Q: How does a small protein hold on to a patch where oily aromatic rings sit beside long, positively charged side chains? The target is a chalcone isomerase domain-containing protein from Pseudomonadota, and the binder is a 65-residue minibinder.

Target sequence: MRTLTALLCCLFTLLAHATTEVAGIRFQDSATIGEHTLALNGAGLRTKFFFKIYAVGLYLPSRATTAAAALEDTGAKRIDLTLLRDLSARKFVDALDAGLEKNLSATEMAALKPRITQFTQTLLALGEAHEGTRIQIDYTPTRGTQLVVAGQDAGAPIAGAEFFDALLRVWIGAHPAQDDLKARLLGR

Starting binder: QFFSDNMNDDEIIEEAERMIRFLKTDDFKEWFKENSKNPDDLEDVRELALEDLYKLLRRLRRRQQ

This is the structural model for those sequences.
Amino acid sequence: MRTLTALLCCLFTLLAHATTEVAGIRFQDSATIGEHTLALNGAGLRTKFFFKIYAVGLYLPSRATTAAAALEDTGAKRIDLTLLRDLSARKFVDALDAGLEKNLSATEMAALKPRITQFTQTLLALGEAHEGTRIQIDYTPTRGTQLVVAGQDAGAPIAGAEFFDALLRVWIGAHPAQDDLKARLLGR
Amino acid sequence: QFFSDNMNDDEIIEEAERMIRFLKTDDFKEWFKENSKNPDDLEDVRELALEDLYKLLRRLRRRQQ
């Protein structure tokens, strides 16, 4: 077991070295969605074991260090991901669905299900997204939630702040995808 | 690092094939349970590791043709 642990760690060290250059993904200090100016609240890495999956940043109108503050903000918001390896849309949607199940009440899930289905169908239509692809989930009060892939709108916007906030809870909710990533997105 | 700077392609292929065989075993399952904060990620991690090893093998075997 110790020899095999070293073998797997060295494999992952080699692979991590190949993605260390990708770990230099730069997030601008500010972003603009239409007339809305946002500030980078925090950014971090999504990992599974040694594997770096994506880099993600959270943009908010004002600094939030708690999930409550970020969710209570009624202004525009952005979740900004850059893939660090190829990722099938099915895998991403499965992870998203699992995160929503962990964080949403049964009542919330029932109310949001049609919009969740609309959003995940748009993601599934992408098939496989390649390393380096930028995926943005943009919210504004007037448009709702817009998925943007490689700089182009994907699918129709989805109304309601509560839908965007449900998605955001996958990363910063009570049962986040990754505890240290939640901390980073909340400026910690 | 397991793939030392001095290994030739044949040695790397052989080692990668050993890793692939181990990843498919219950011994890997027990190792992962002991060495991971997130044991539920077992199948995802197995798949990610296998994907990278098969990519490496395809690249190295193509180079030998």

A: Rings generally prefer to be covered, while charges need water or an opposite charge. Here the target offers Phe49, Phe50, Phe51 and Ile53 alongside Lys48, Arg85 and Lys91. The starting binder meets this site mainly with its third helix, helped by Trp31, Phe32 and Ser36. All structures and binding effects described here are computed, and none is measured. Each round is compared with the parent, the best design up to that point.

Q: What happens with binder Phe3 to Asp and Asp41 to Ala?

A: Predicted affinity falls sharply, and the binder can no longer be placed reliably. In the parent, Asp41 in the third helix forms a salt bridge with target Lys48, which alanine cannot do. Phe3, in a loop, has no lasting target contact. The missing charge is a plausible cause, but the changes are not separated. The starting design remains the parent.

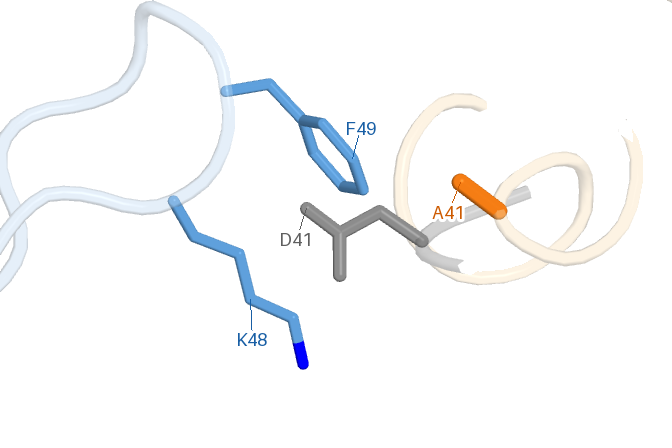
Binder Asp41 to Ala near target Lys48 and Phe49, with the old side chain gray, the new one orange and target residues blue. Dashes in these pictures mark polar contacts in a single prediction; the text goes by what most predictions agree on, which may be fewer bonds.

Q: And binder Ile12 to Thr with Met19 to Arg?

A: The pair is predicted to be beneficial. Neither position, in a loop and the first helix respectively, holds a target contact before or after. The binder shifts, however, bringing its Phe3 against target Phe49 and Phe50. Covering those rings may account for the gain, though which change moves the binder is unclear. Both are carried forward.

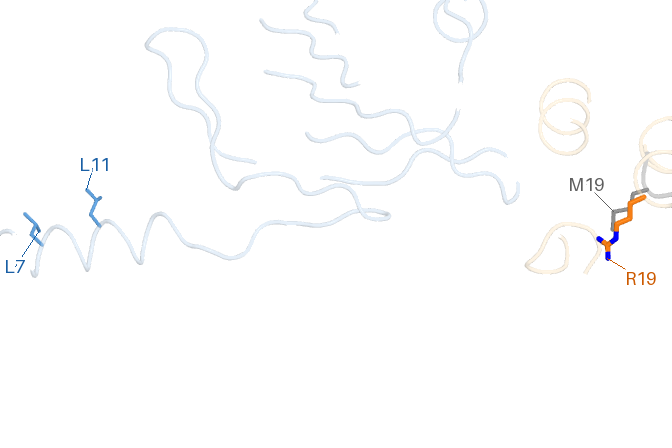
Binder Met19 to Arg, with target Leu7 and Leu11.

Q: What about binder Asn35 to Arg and Leu53 to Ser?

A: Predicted affinity increases, and both enter the parent. Asn35, in the second helix, only grazes target Phe49, whereas arginine rests against it. Its long chain and flat charged tip can suit an aromatic ring. Position 53 makes no target contact either way, but its share of the gain is unknown.

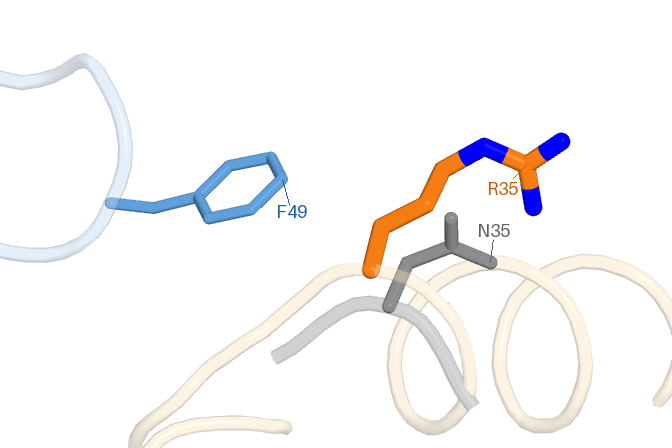
Binder Asn35 to Arg beside target Phe49.

Q: How do binder Trp31 to Phe and Lys55 to Glu fare?

A: They are predicted to impair binding and are dropped. Both rings at position 31, in the second helix, lie against target Phe49. Lys55 starts out near the like charge of target Arg85, but in this parent it has no stable contact, and glutamate gains none. The contacts leave the loss unexplained.

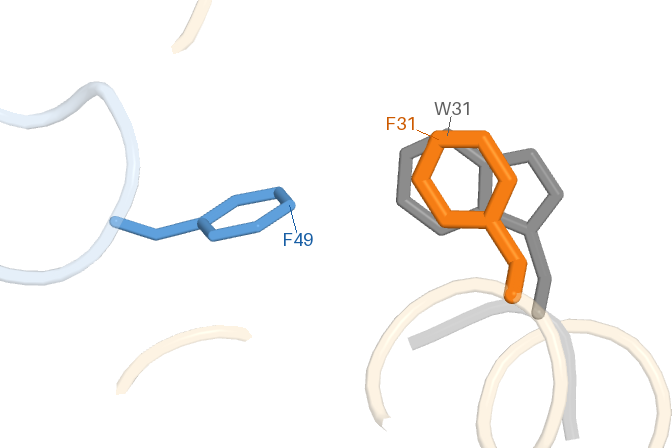
Binder Trp31 to Phe beside target Phe49.

Q: What follows from binder Asp5 to Pro with Arg19 to Gln?

A: Predicted affinity decreases, so the parent stands. Asp5, in a loop, brushes target Phe50, while proline does not, and binder Phe3 also leaves that ring. Position 19 stays out of contact. Proline may restrict the loop so that Phe50 is less covered, although losing Arg19 could also matter.

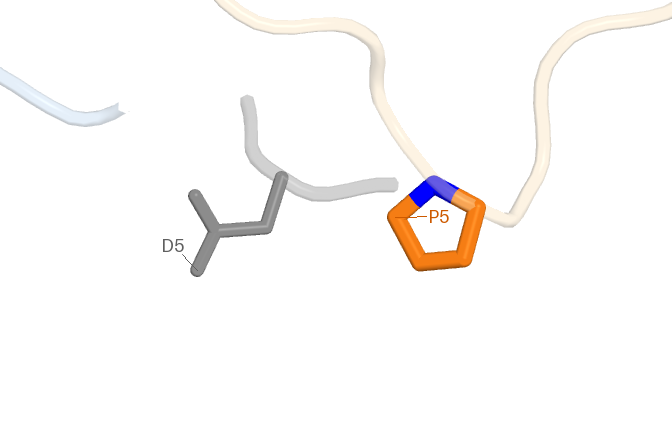
Binder Asp5 to Pro, with the old binder overlaid on the new pose.

Q: What does binder Ala49 to Trp do on its own?

A: It is predicted to improve binding. Alanine, in the third helix, reaches only target Phe51. Tryptophan spans target Phe49, Phe50 and Phe51, and binder Met7 now meets Phe51 too. The broad indole ring probably shields aromatic surface that a methyl group leaves exposed. Trp49 joins the parent, and this time the credit belongs to a single change.

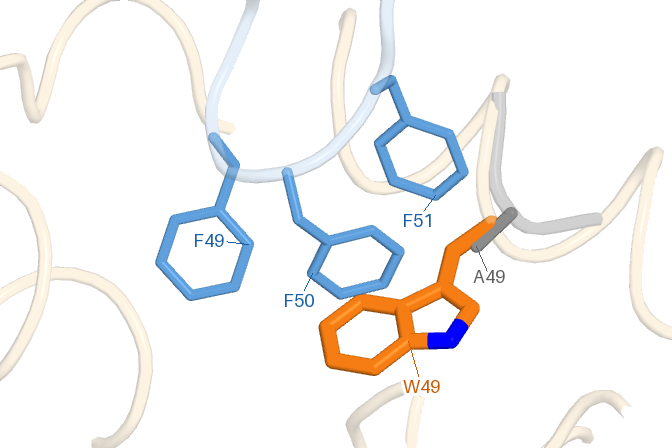
Binder Ala49 to Trp among target Phe49, Phe50 and Phe51.

Q: And binder Tyr54 to Asn?

A: This is predicted to be neutral. Although position 54 lies in the third helix, neither side chain engages the target, which fits the lack of effect. The parent keeps tyrosine.

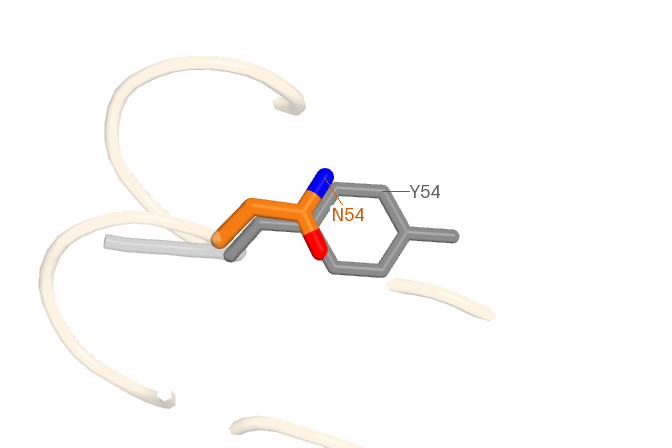
Binder Tyr54 to Asn, with no target residue close enough to draw.

Q: What comes of binder Asn8 to Thr and Lys24 to Tyr?

A: Predicted affinity falls, and neither is kept. These loop and first-helix positions stay off the target, so the effect seems indirect. Binder Met7 loses target Phe51, and binder Trp49 loses target Phe49. A salt bridge from binder Asp41 to target Lys48 appears, apparently without making up for the poorer aromatic cover.

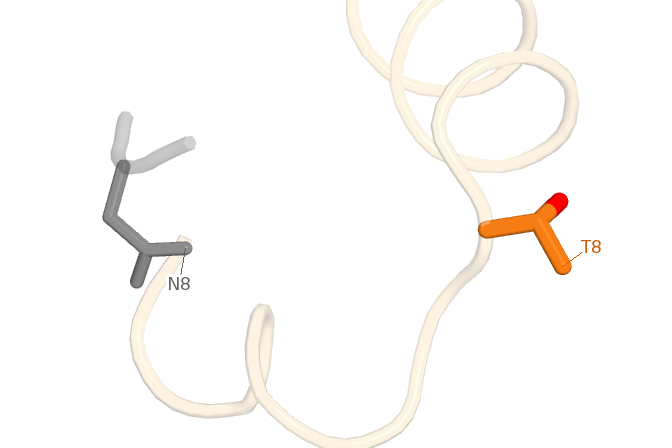
Binder Asn8 to Thr, with the old binder overlaid on the new pose.

Q: How about binder Gln1 to Leu with Lys37 to Asp?

A: Predicted affinity holds about level, leaving the parent in place. Both are loop positions without a target partner before or after. Extra negative charge seems to offer little when it meets none of the target's positive groups.

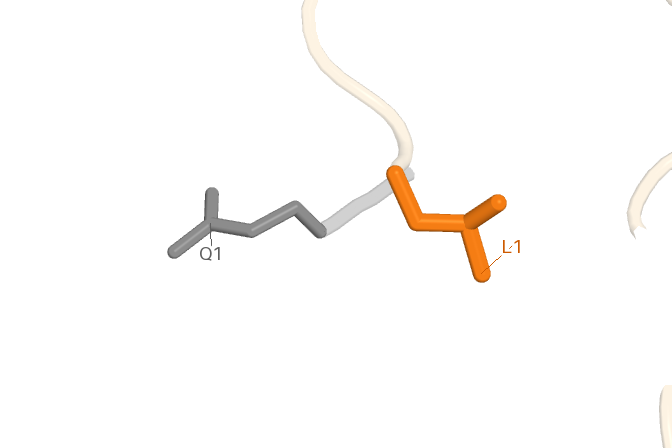
Binder Gln1 to Leu, with no target residue nearby.

Q: What is the effect of binder Asp41 to Leu and Asp44 to Glu?

A: The combination is predicted to be strongly deleterious and is discarded. Asp41 lies against target Lys48, while leucine merely skims target Phe49. Asp44 bridges to target Lys48 and Lys91, but the longer glutamate keeps only Lys48. Binder Val45 also loses target Lys48 and Phe51. This stretch of the third helix seems to need a precise fit, though either change could be responsible.

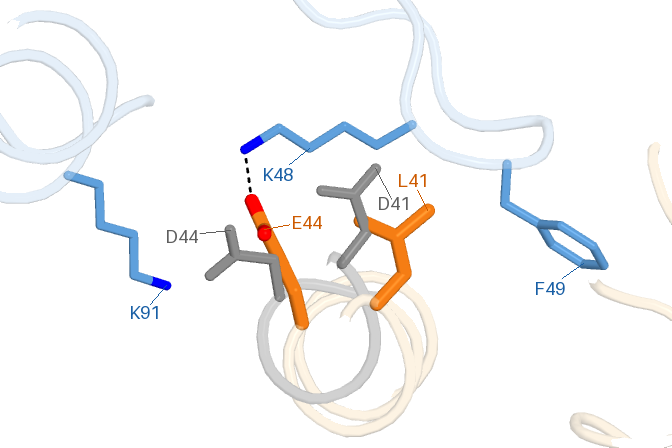
Binder Asp41 to Leu and Asp44 to Glu, with target Lys48, Phe49 and Lys91.

Q: And binder Phe3 to Ile with Trp31 to Tyr?

A: Together they are predicted to be neutral, and the parent stays. Phe3 by now only brushes target Phe50, and isoleucine gives up that touch. Tyr31 meets target Phe49 more lightly than tryptophan does. Position 31 therefore seems able to take a smaller ring, which cautions against blaming ring size for the earlier Phe31 result.

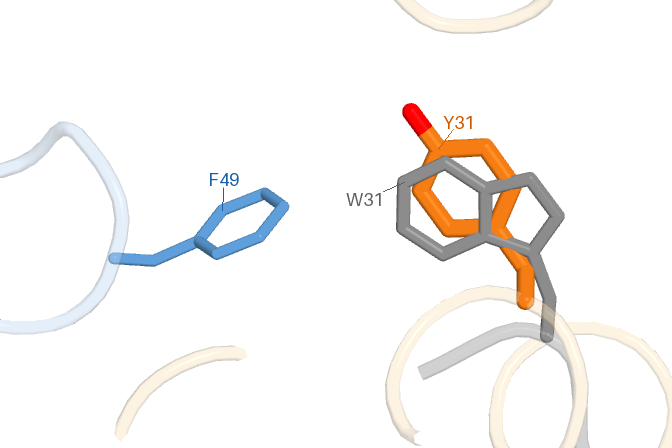
Binder Trp31 to Tyr beside target Phe49.

Q: What happens with binder Phe2 to Asp and Asp44 to Ala?

A: Predicted affinity decreases steeply, so both are set aside. Loop position 2 remains out of contact. Ala44 touches target Lys48 but cannot form aspartate's salt bridges to Lys48 and Lys91. Binder Asp41 and Glu51 pick up those lysines, respectively, without rescuing the design. As with Glu44, the link from position 44 to Lys91 disappears, suggesting that it matters, though neither variant is tested alone.

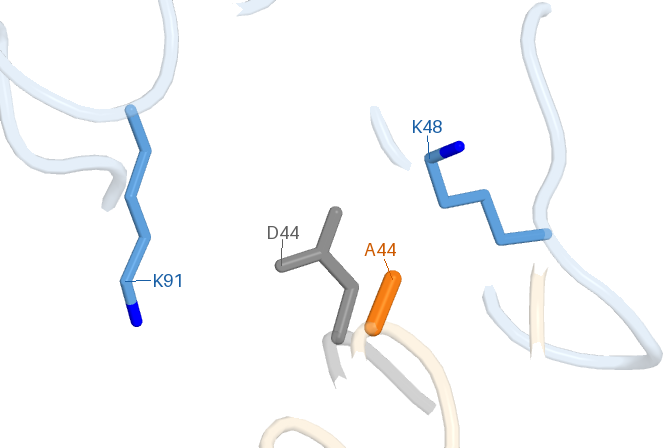
Binder Asp44 to Ala near target Lys48 and Lys91.

Q: What about binder Phe3 to Gln and Leu48 to Asp?

A: A large fall in predicted affinity leaves the parent unchanged. Leu48, in the third helix, nestles against target Phe51, Ile53 and Arg85. Aspartate still meets Phe51 and gains a salt bridge to Arg85, but loses Ile53. Gln3 gives up the faint contact with target Phe50. Binder Met7, Asp44 and Trp49 also lose target Phe51, Lys91 and Phe49, respectively. Placing a charge against oily surface is the likely cost, though position 3 may contribute.

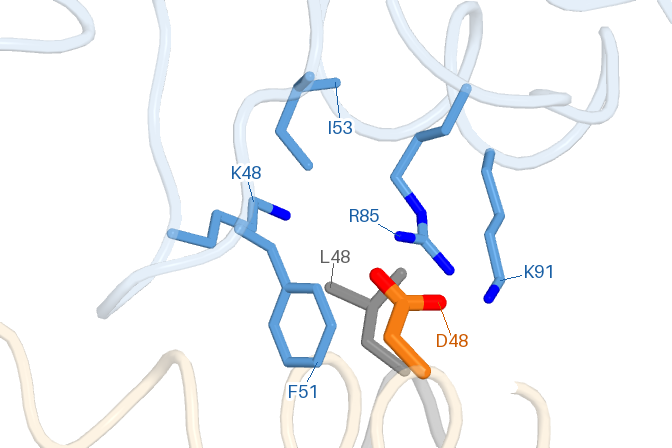
Binder Leu48 to Asp, with target Lys48, Phe51, Ile53, Arg85 and Lys91.

Q: And binder Glu34 to Ala?

A: Predicted affinity is essentially unchanged, and the change is not adopted. This second-helix position has no target partner in either form. Binder Met7 slips off target Phe51, so that contact appears dispensable by itself.

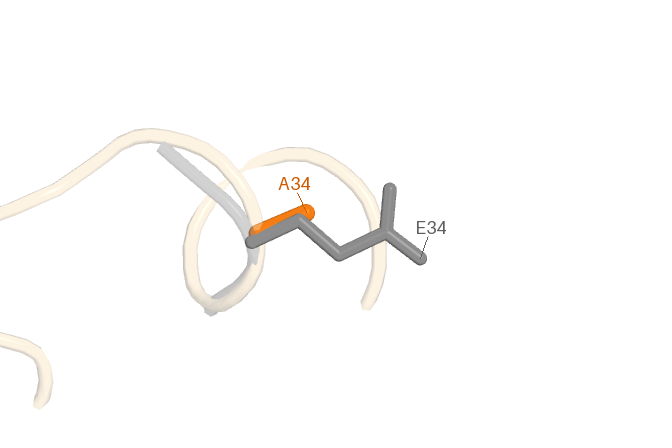
Binder Glu34 to Ala, with no target residue in range.

Q: How does binder Leu48 to Glu fare alone?

A: It is predicted to impair binding severely, so leucine stays. Glutamate keeps target Phe51 and bridges to Arg85 and Lys91, but loses Ile53. Meanwhile binder Asp44 loses its bridge to Lys91, and binder Glu51 its bridge to Arg85. The new acid seems to take partners from its neighbours while removing hydrophobic cover. Both acids at position 48 thus form salt bridges in designs with much lower predicted affinity.

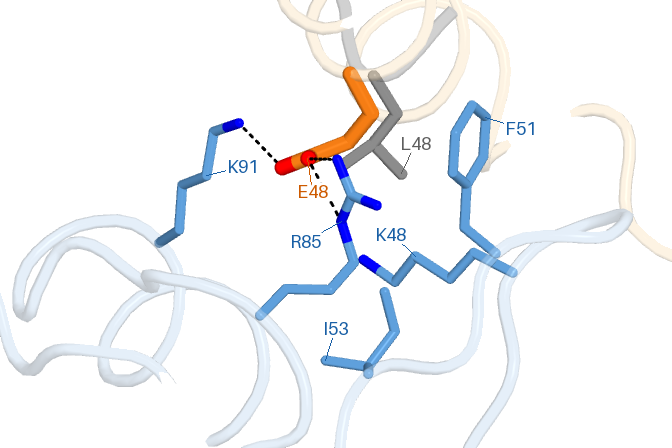
Binder Leu48 to Glu, with target Lys48, Phe51, Ile53, Arg85 and Lys91.

Q: What does binder Glu17 to Lys do?

A: The charge reversal is predicted to be neutral. Neither residue reaches the target from this spot in the first helix, and the parent retains glutamate.

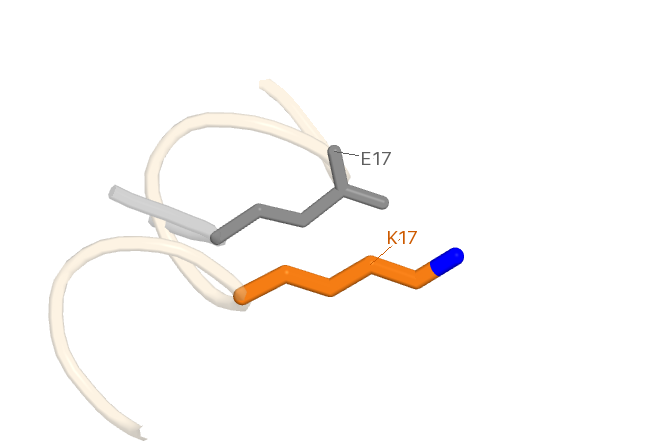
Binder Glu17 to Lys, with no target residue close by.

Q: And binder Glu47 to Leu with Trp49 to Tyr?

A: These are predicted to be deleterious and are not carried forward. Leucine trades the salt bridge between Glu47 and target Lys91 for a glancing touch. Tyrosine keeps target Phe49 and Phe51 but misses Phe50. Binder Met7 and Val45 lose Phe51, although binder Asp41 gains a bridge to target Lys48. The lost charge, the smaller ring or both could explain the result.

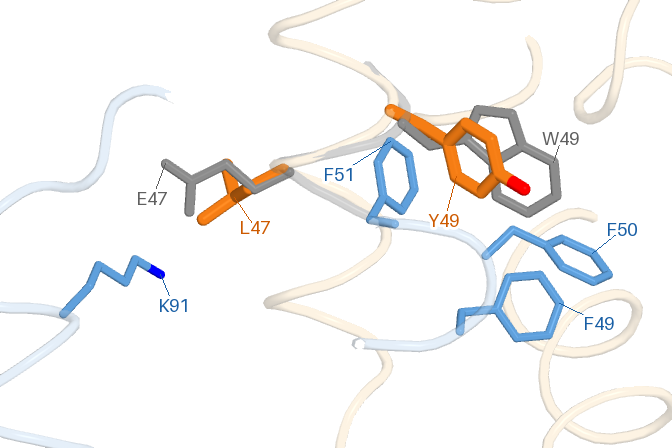
Binder Glu47 to Leu and Trp49 to Tyr, with target Phe49, Phe50, Phe51 and Lys91.

Q: What follows from binder Phe2 to Lys and Trp49 to Arg?

A: Predicted affinity drops greatly, and the parent is retained. Position 2 stays off the target. Arg49 touches only target Phe51, giving up Phe49 and Phe50, and binder Met7 and Val45 lose Phe51. Binder Asp41 exchanges close packing with target Lys48 for a salt bridge. Alanine, tyrosine and arginine all cover less of the aromatic cluster than tryptophan, which probably matters, although Lys2 may share the blame here.

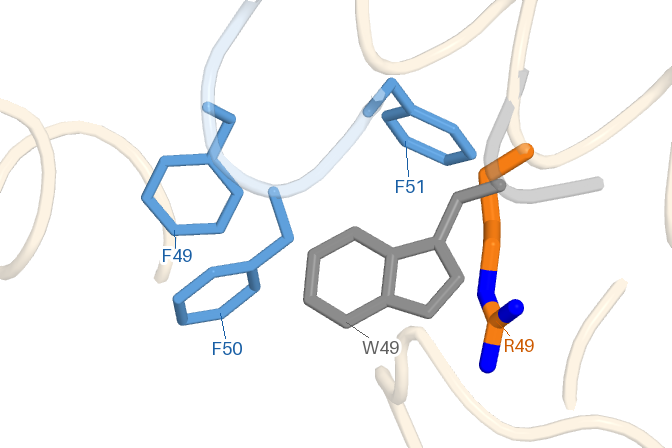
Binder Trp49 to Arg among target Phe49, Phe50 and Phe51.

Q: Which design is best overall?

A: The one carrying Ile12 to Thr, Met19 to Arg, Asn35 to Arg, Ala49 to Trp and Leu53 to Ser. Its predicted affinity is far above that of the start, and its interface is modelled with confidence.

Final binder: QFFSDNMNDDETIEEAERRIRFLKTDDFKEWFKERSKNPDDLEDVRELWLEDSYKLLRRLRRRQQ

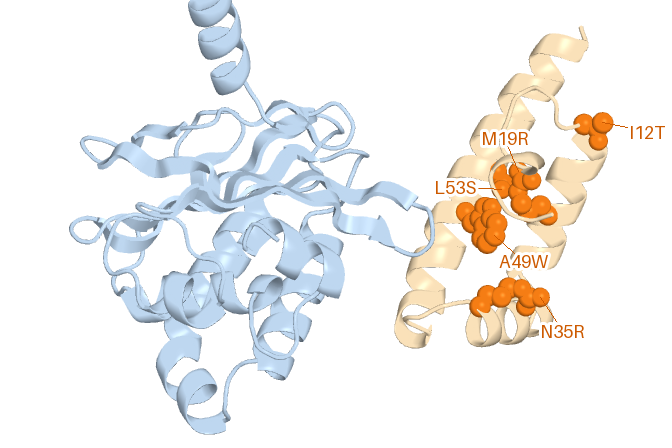
The final complex, with the target pale blue, the binder pale orange and side chains that differ from the start as orange spheres.

Q: What does this target want from a binder?

A: The predictions favor a hydrophobic centre edged with acids, mostly on the third helix. The clearest evidence is for binder Trp49, a broad ring across target Phe49, Phe50 and Phe51, and binder Leu48, an uncharged, oily side chain against Phe51, Ile53 and Arg85. Binder Val45, Met7, Trp31, Phe32 and Ser36 extend the cover over the rings. The earlier contacts of Phe3 and Arg35 are not firm features of the final interface.

Around the edge, the predictions favor binder Asp44 between target Lys48 and Lys91, Asp41 beside Lys48, and Glu47 at Lys91, though this evidence comes from paired changes. Binder Glu51 and Asp52 pair with target Arg85 but are never varied. The predictions argue against acids at binder position 48, a smaller or charged residue at 49, and disturbing the aspartates at 41 and 44. An added salt bridge is not expected to repay lost hydrophobic cover here.